# Fitting an antibody to a patch of rings and charges

Aromatic rings and charged side chains ask different things of a binder. Rings offer greasy surfaces to cover, while charges need water or a polar partner. This site on a Bacteroidota 7,8-dihydroneopterin aldolase mixes the two, and the binder is an antibody Fv. Every structure and outcome here is a model's prediction, presumably a reasonable guess but never a measurement.

Target sequence: MENRITINDIRSYAFHGCMAEEEKTGAFFRTDVEMETDFRQAAENDDISGTVNYAAVYGIVQAEMKIRSRLIENVAYRIFVSIKKTFPQIKHLRIRVAKLNPPMDGNVGSAAVEIND

Starting design: VH: DVQLQESGPSLVKPSQTLSLTCSVTGDSKDIYLWSWIRKFPGNRLEYMGYVDVFGNTDYNPSLKSRISITRDTSKNQYYLDLNSVTTEDTATYYCANRNGDYWGQGTLVTVSA VL: DIVLTQSPATLSVTPGNSVSLSCRASQSIGSYLHWYQQKSHESPRLLIKFANELQSGIPSRFSGSGSGTDFTLSINSVETEDFGMYFCQQLYEQLPTFGGGTKLEIK

Co-folded model of the target and the binder:
Amino acid sequence: MENRITINDIRSYAFHGCMAEEEKTGAFFRTDVEMETDFRQAAENDDISGTVNYAAVYGIVQAEMKIRSRLIENVAYRIFVSIKKTFPQIKHLRIRVAKLNPPMDGNVGSAAVEIND
Amino acid sequence: DVQLQESGPSLVKPSQTLSLTCSVTGDSKDIYLWSWIRKFPGNRLEYMGYVDVFGNTDYNPSLKSRISITRDTSKNQYYLDLNSVTTEDTATYYCANRNGDYWGQGTLVTVSA
Amino acid sequence: DIVLTQSPATLSVTPGNSVSLSCRASQSIGSYLHWYQQKSHESPRLLIKFANELQSGIPSRFSGSGSGTDFTLSINSVETEDFGMYFCQQLYEQLPTFGGGTKLEIK
Repeated sequence: MENRITINDIRSYAFHGCMAEEEKTGAFFRTDVEMETDFRQAAENDDISGTVNYAAVYGIVQAEMKIRSRLIENVAYRIFVSIKKTFPQIKHLRIRVAKLNPPMDGNVGSAAVEIND
Repeated sequence: DVQLQESGPSLVKPSQTLSLTCSVTGDSKDIYLWSWIRKFPGNRLEYMGYVDVFGNTDYNPSLKSRISITRDTSKNQYYLDLNSVTTEDTATYYCANRNGDYWGQGTLVTVSA
Repeated sequence: DIVLTQSPATLSVTPGNSVSLSCRASQSIGSYLHWYQQKSHESPRLLIKFANELQSGIPSRFSGSGSGTDFTLSINSVETEDFGMYFCQQLYEQLPTFGGGTKLEIK
């Protein structure tokens, strides 16, 4: 049985990208985090020390989003590495970073990268 | 056009909290980051911090333990709280957007016993 | 921490002459630098965006140049209304910071 903690729809205004407009004026980003971890003991005993602190995960995401990257793959990778290092009890981690309404031809709602292990 | 106006007390005593309001009128739909800046006697400018459309903030490290910037989207207002003020916080306070093309007229705040 | 150093601290000029104001960054900031003017009892006014882009409504006697660490604001044929403070601001980091300013005064 897989036990998961998810933090969905983390919104950030940040300056990632290669196009001049994105670098100058910024863009909207959405990050989604999914973590597989064994929190059964914490759930049974109402013990926050036995689970992953999702406020800390949120803080990692926002801190990395403040560091400018040319590629959204790079910021996604930095988020992934930082979360895995901080919470080695995570068995599987999924990170999805999406640039909303990207400046490109067509009517595109988002462009995203996803990192899984 | 966008217009910004600061309001709040002009005199605050040491150790108190300085609280200011920025009221925004006009078409601000394309402005996503709202800032507080101050000018000291002697003409030095300091960028204090900003709040974004999602309520996320970033603060000048020299102020991080004392500053809070918040927003009320229903009133189209942004707020500055600066705790534990001293006479060194005497300055003219401005609200502005991060890109710097819209500024309030500024409000002088004096911190004095 | 990006430090912006403006020089000179004070610049005296006779109206009609041209001047250049310097801003140096402690590390490369690309072209992410704005220039502001602030006259007595007024709010700062954005003059130049992104090192060299003239803001709408600003006279063409103002121009900006430079990239990386060295930036210049030029004022061609200074007019009496140009006296006041001039600030550079970096926007390379998500939290912007200002230089120390240059006072432009009548000679």

Numbering runs sequentially along each chain. Binder residues are marked heavy or light, and unmarked residues belong to the target.

The target presents R11, S12, Y13 and F28 on strands, F15 and R68 on loops, and E23, K24, Y58, Q62 and K66 on helices. The starting design is the first running best.

## Round 1: heavy F54Y, light Y92V

The variant with heavy F54Y and light Y92V is predicted to engage the target far less strongly than the running best. Heavy F54, in CDR-H2, originally rests against R11, S12 and F28, while light Y92, in CDR-L3, leans on R68 and hydrogen-bonds to it through the backbone. The variant has no reliable pose, so neither the added hydroxyl nor the missing ring can be singled out. Both replacements are dropped.

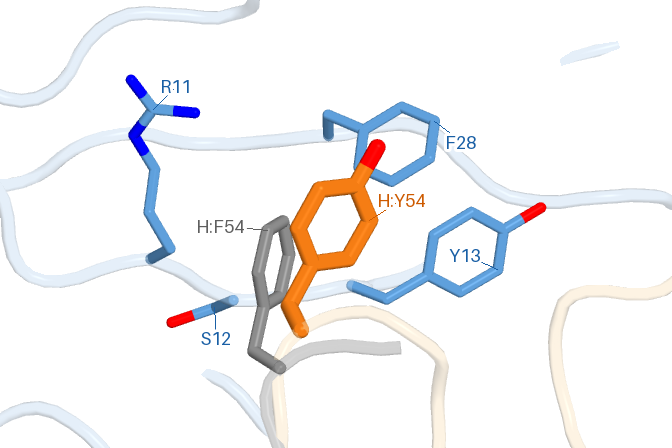
Heavy F54Y laid onto the earlier pose near R11, S12, Y13 and F28, with the old side chain gray, the new one orange and target residues blue. In every panel, a dashed line is a polar contact in that particular model; the discussion ignores those that don't recur across predictions.

## Round 2: heavy Y32H, heavy N56V

The way I see it, heavy Y32H with heavy N56V is a predicted gain for binding. In CDR-H1, histidine keeps tyrosine's contacts with Y13 and F28. In CDR-H2, valine gives up hydrogen bonds to Y58 and the R11 backbone and only grazes Y58, Q62 and K66. The contacts don't explain the gain, but this pair becomes the running best.

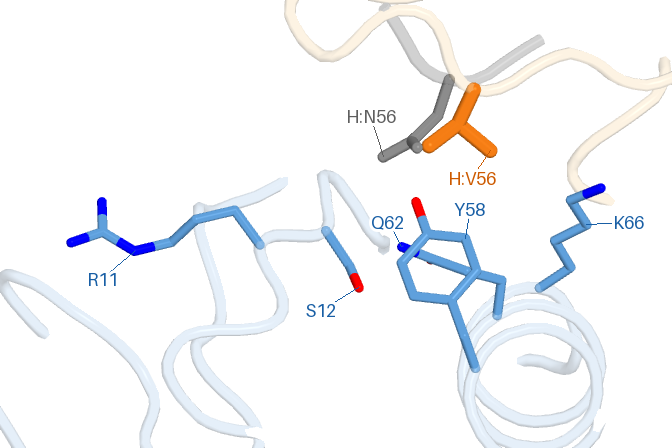
Heavy N56V beside R11, S12, Y58, Q62 and K66.

## Round 3: heavy L33I, light Q94M

Together, heavy L33I and light Q94M enhance predicted affinity. Isoleucine, in CDR-H1, touches Y13 and F15 as leucine does. Methionine, in CDR-L3, loses glutamine's hydrogen bond to the Y13 backbone but stays against F15 and K66. A flexible nonpolar chain may suit that ring and lysine's hydrocarbon stem, though either replacement could be responsible. Both carry forward.

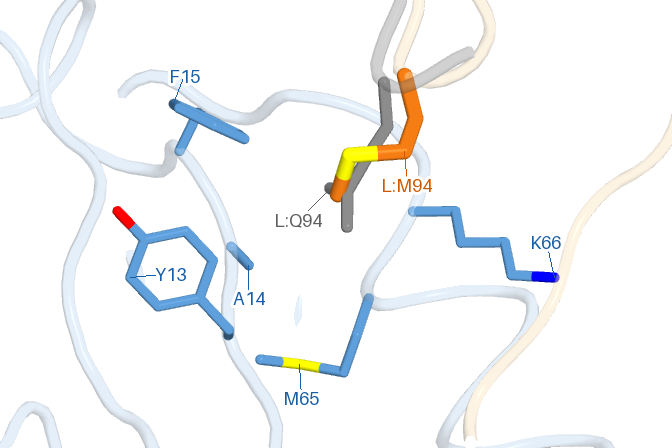
Light Q94M among Y13, A14, F15, M65 and K66.

## Round 4: heavy H32L, heavy D58E

Honestly, the heavy H32L and heavy D58E mutant looks like a step backward in the model. Leucine still meets Y13 and F28, and the longer glutamate in CDR-H2 lies against K66, which aspartate only brushes. Elsewhere, heavy I33 and heavy R98 leave F15, and light Y32 loses a hydrogen bond to R68. Those indirect losses may contribute, and the pair is discarded.

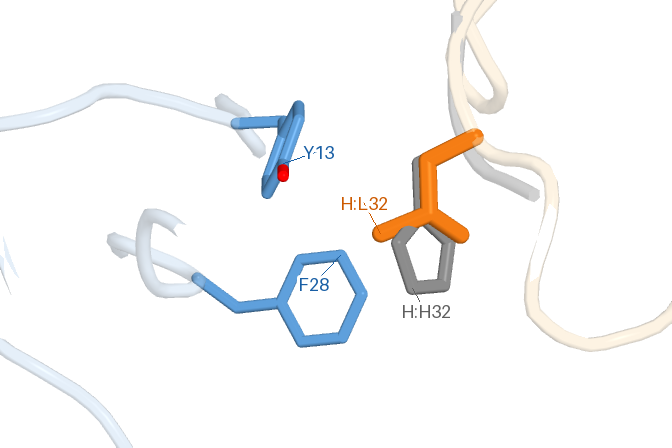
Heavy H32L next to Y13 and F28.

## Round 5: heavy D52S, heavy R98G

After heavy D52S and heavy R98G, predicted binding is far worse than that of the running best. Heavy D52, in CDR-H2, has only a glancing contact with Y13. Heavy R98, in CDR-H3, covers F15 despite lying near the like-charged R68. Glycine removes that cover and could loosen the loop, but without a trustworthy pose this is conjecture. Neither replacement stays.

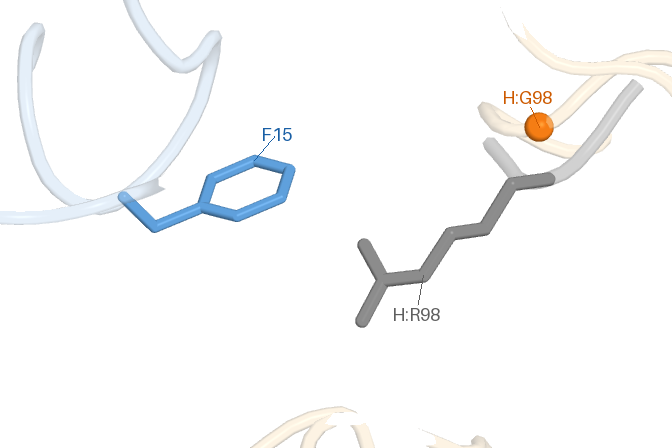
Heavy R98G laid onto the earlier pose, with F15.

## Round 6: heavy F54L, heavy D58G

The heavy F54L and heavy D58G variant is expected to engage the target much more weakly than the running best. Leucine keeps phenylalanine's contacts with R11, S12, Y13 and F28, and glycine, like aspartate, skims K66. Heavy V56 loses Q62, while heavy H32 gains a hydrogen bond to Y13 and heavy V53 reaches F28. These shifts hardly explain so large a drop, though removing an acid near K66 might matter. The running best stands.

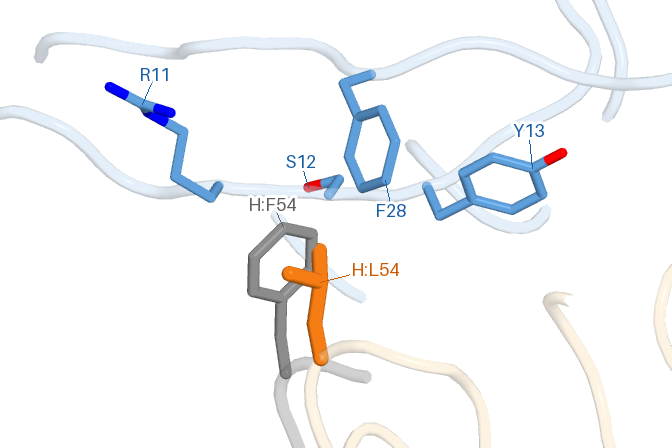
Heavy F54L against R11, S12, Y13 and F28.

## Round 7: heavy V56N, heavy N99P

To my eye, heavy V56N with heavy N99P is a predicted loss. Asparagine trades valine's contact with Q62 for hydrogen bonds to Y58, Q62 and the R11 backbone. Proline gives up a faint touch on K24 and may constrain CDR-H3. Alternatively, the new bonds may not repay the cost of stripping water from polar groups. Both are set aside.

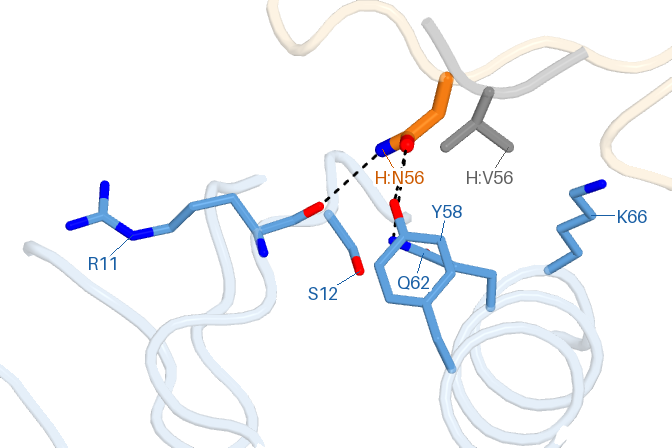
Heavy V56N with R11, S12, Y58, Q62 and K66.

## Round 8: heavy F54K, light Y32V

The heavy F54K and light Y32V replacements sharply reduce computed affinity. No dependable pose emerges. Lysine would put a positive charge where phenylalanine meets R11 and the target's rings. Valine may be too short to stand in for light Y32, which reaches from CDR-L1 to touch and hydrogen-bond with E23 and R68. The pair is dropped.

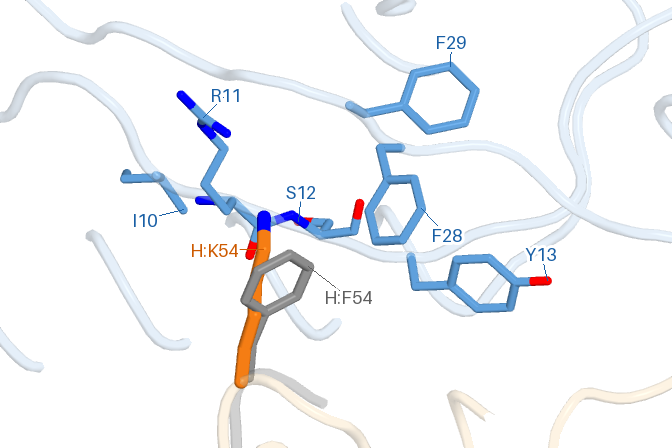
Heavy F54K laid onto the earlier pose near R11, S12, Y13 and F28.

## Round 9: heavy F54I, light Y32Q

The heavy F54I and light Y32Q mutant looks like a wash in the prediction. Isoleucine holds R11, S12 and F28 but loses Y13, and glutamine replaces tyrosine's contacts with a hydrogen bond to the E23 backbone. Heavy R98 leaves F15, while heavy H32 bonds to Y13 and heavy V53 meets F28, perhaps compensating. Neither ring appears indispensable, but the running best is unchanged.

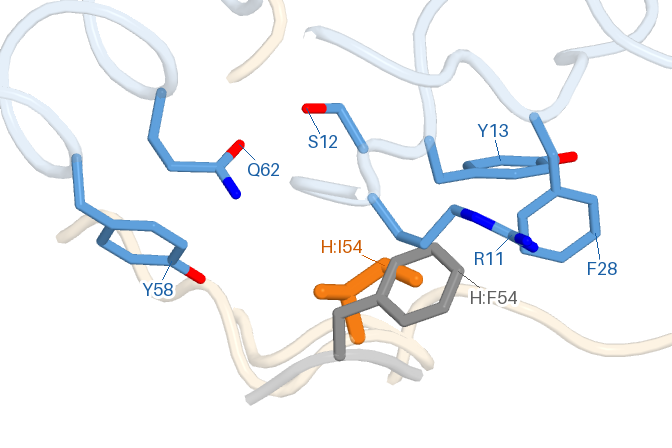
Heavy F54I near R11, S12, Y13 and F28.

## Round 10: heavy H32Y, light Y32R

With heavy H32Y and light Y32R, modelled binding is on par with the running best. Tyrosine covers Y13 and F28 as histidine does. Arginine still touches E23 and R68, but loses the hydrogen bonds and brings like charges together. Heavy I33 and heavy R98 leave F15, and light L91 loses its backbone bond to R68. The contacts don't explain the tie, and they weaken the case for blaming F15 in round 4. Neither replacement is kept.

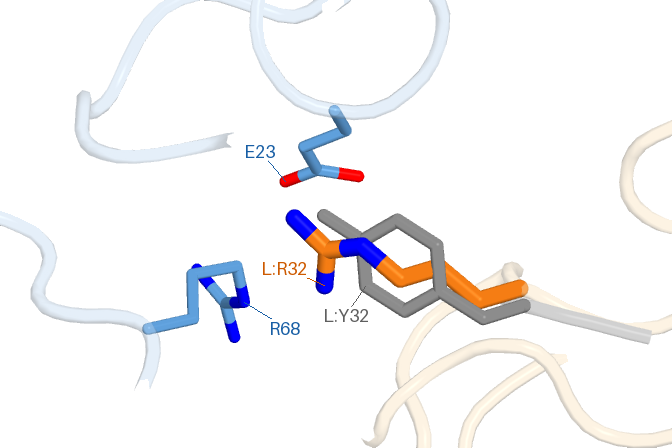
Light Y32R beside E23 and R68.

## Round 11: light L91F, light Y92D

The light L91F and light Y92D variant is predicted to engage the target far less strongly than the running best. Both original CDR-L3 residues hydrogen-bond to R68 through their backbones. In the variant the binder sits differently, with phenylalanine on F15 and aspartate making a salt bridge and a backbone bond to K66. These new contacts apparently cannot make up for the old arrangement, and the pair is discarded.

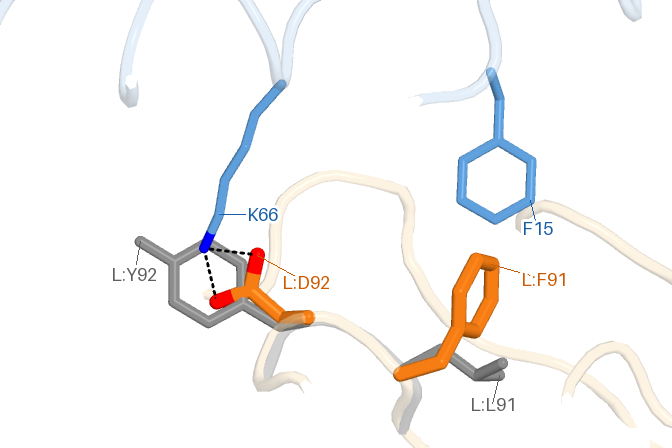
Light Y92D and light L91F with F15 and K66, the old binder laid onto the new pose.

## Round 12: heavy T57Q, light M94Q

As I read the prediction, heavy T57Q with light M94Q is a non-event for binding. Heavy position 57, in CDR-H2, keeps its bond to K66, which uses the binder's backbone and so needs no particular side chain. Light Q94 regains the Y13 backbone bond and still touches F15 and K66. This hints that heavy L33I mattered more in round 3, without proving it. The running best stays.

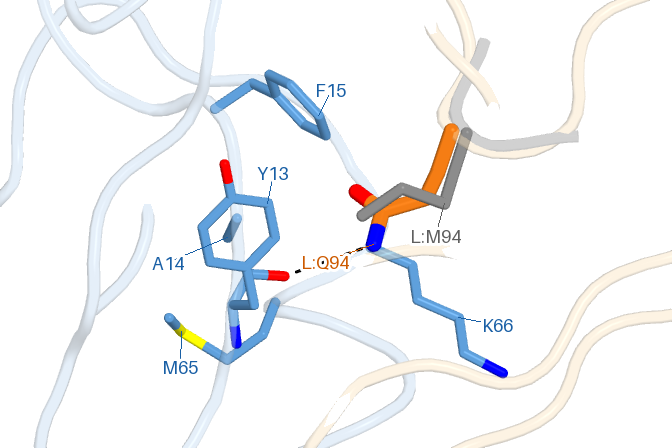
Light M94Q among Y13, A14, F15, M65 and K66.

## Round 13: heavy R98W, light Y32M

Combining heavy R98W and light Y32M enhances predicted affinity. Tryptophan keeps the F15 contact, offering a broad ring and removing a positive charge near R68. Methionine retains contact with E23 but gives up R68 and both hydrogen bonds. Relief of charge repulsion is a plausible reason, though the two effects can't be separated. This is the new running best.

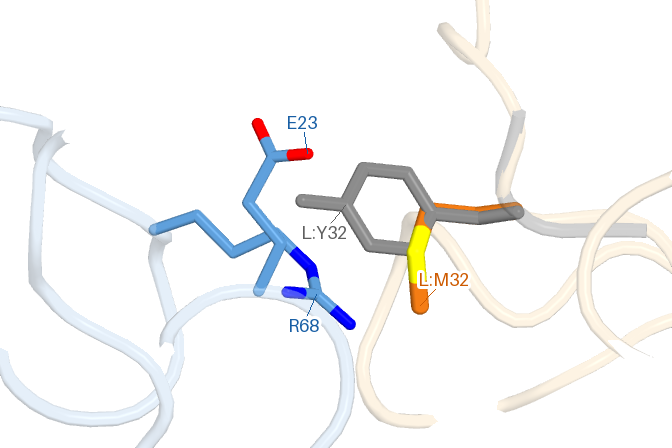
Light Y32M near E23 and R68.

## Round 14: light F50A, light E53D

Frankly, light F50A with light E53D looks like a wash in the model. In CDR-L2, alanine still touches K24 and aspartate preserves the salt bridge to it. Heavy N99 adds a hydrogen bond to the K24 backbone and light M32 now touches that lysine, possibly offsetting the lost ring. The pair is not adopted.

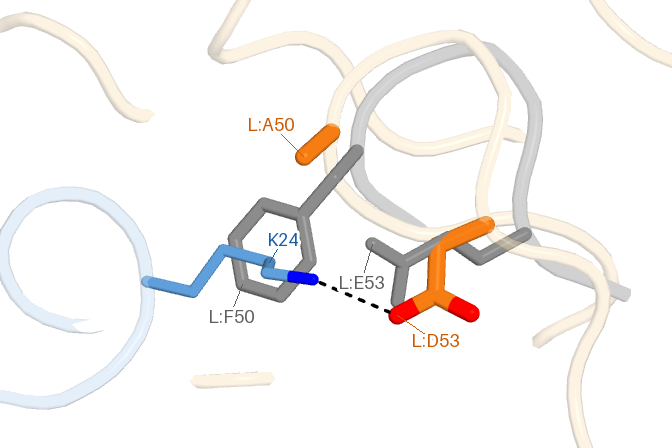
Light F50A and light E53D around K24.

## Round 15: heavy H32W, heavy F54T

After heavy H32W and heavy F54T, computed binding is much worse than that of the running best. Tryptophan keeps histidine's contacts with Y13 and F28. Threonine holds R11, S12 and F28 but loses Y13, while heavy V53 gains F28. Isoleucine shows the same pattern in round 9 with no net penalty, so threonine's polarity or tryptophan's bulk seems a likelier cause. Both are dropped.

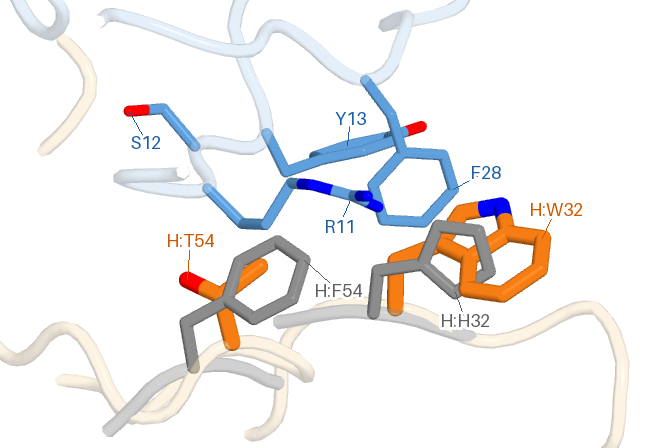
Heavy F54T and heavy H32W against R11, S12, Y13 and F28.

## What this target wants

The best design comes from round 13 and carries heavy Y32H, L33I, N56V and R98W, plus light Y32M and Q94M. It is predicted to bind far better than the start, with a confidently modelled interface.

Final design: VH: DVQLQESGPSLVKPSQTLSLTCSVTGDSKDIHIWSWIRKFPGNRLEYMGYVDVFGVTDYNPSLKSRISITRDTSKNQYYLDLNSVTTEDTATYYCANWNGDYWGQGTLVTVSA VL: DIVLTQSPATLSVTPGNSVSLSCRASQSIGSMLHWYQQKSHESPRLLIKFANELQSGIPSRFSGSGSGTDFTLSINSVETEDFGMYFCQQLYEMLPTFGGGTKLEIK

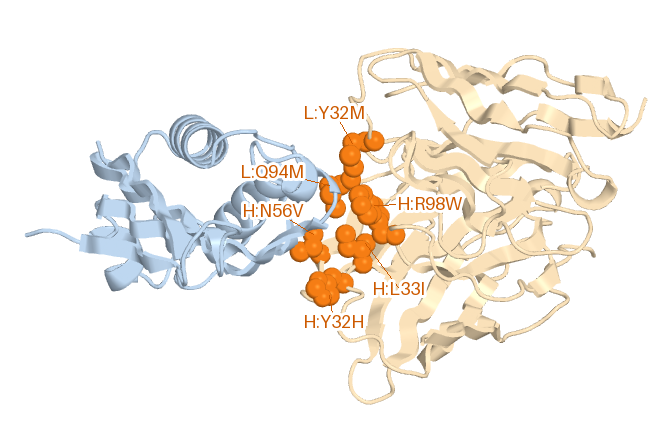
The final complex, with the target pale blue, the binder pale orange and side chains that differ from the start as orange spheres.

Since every replacement comes paired, preferences at single positions remain inferences. The predictions favor rings and nonpolar side chains over the target's aromatics: histidine or tyrosine at heavy 32, isoleucine at heavy 33, phenylalanine or possibly isoleucine at heavy 54, and tryptophan at heavy 98 over F15. Valine suits heavy 56 beside Q62, and methionine or glutamine works at light 94.

Around the charges, they favor an acid at light 53 for K24, aspartate at heavy 58 for K66, and preserved backbone bonds from heavy 57 to K66 and from light L91 and Y92 to R68. Light 32 accepts several longer side chains, including methionine against E23.

The predictions argue against polar or charged residues at heavy 54, glycine at heavy 58 or 98, and replacing light Y92. They also caution against chasing hydrogen bonds, since every improving round gives some up.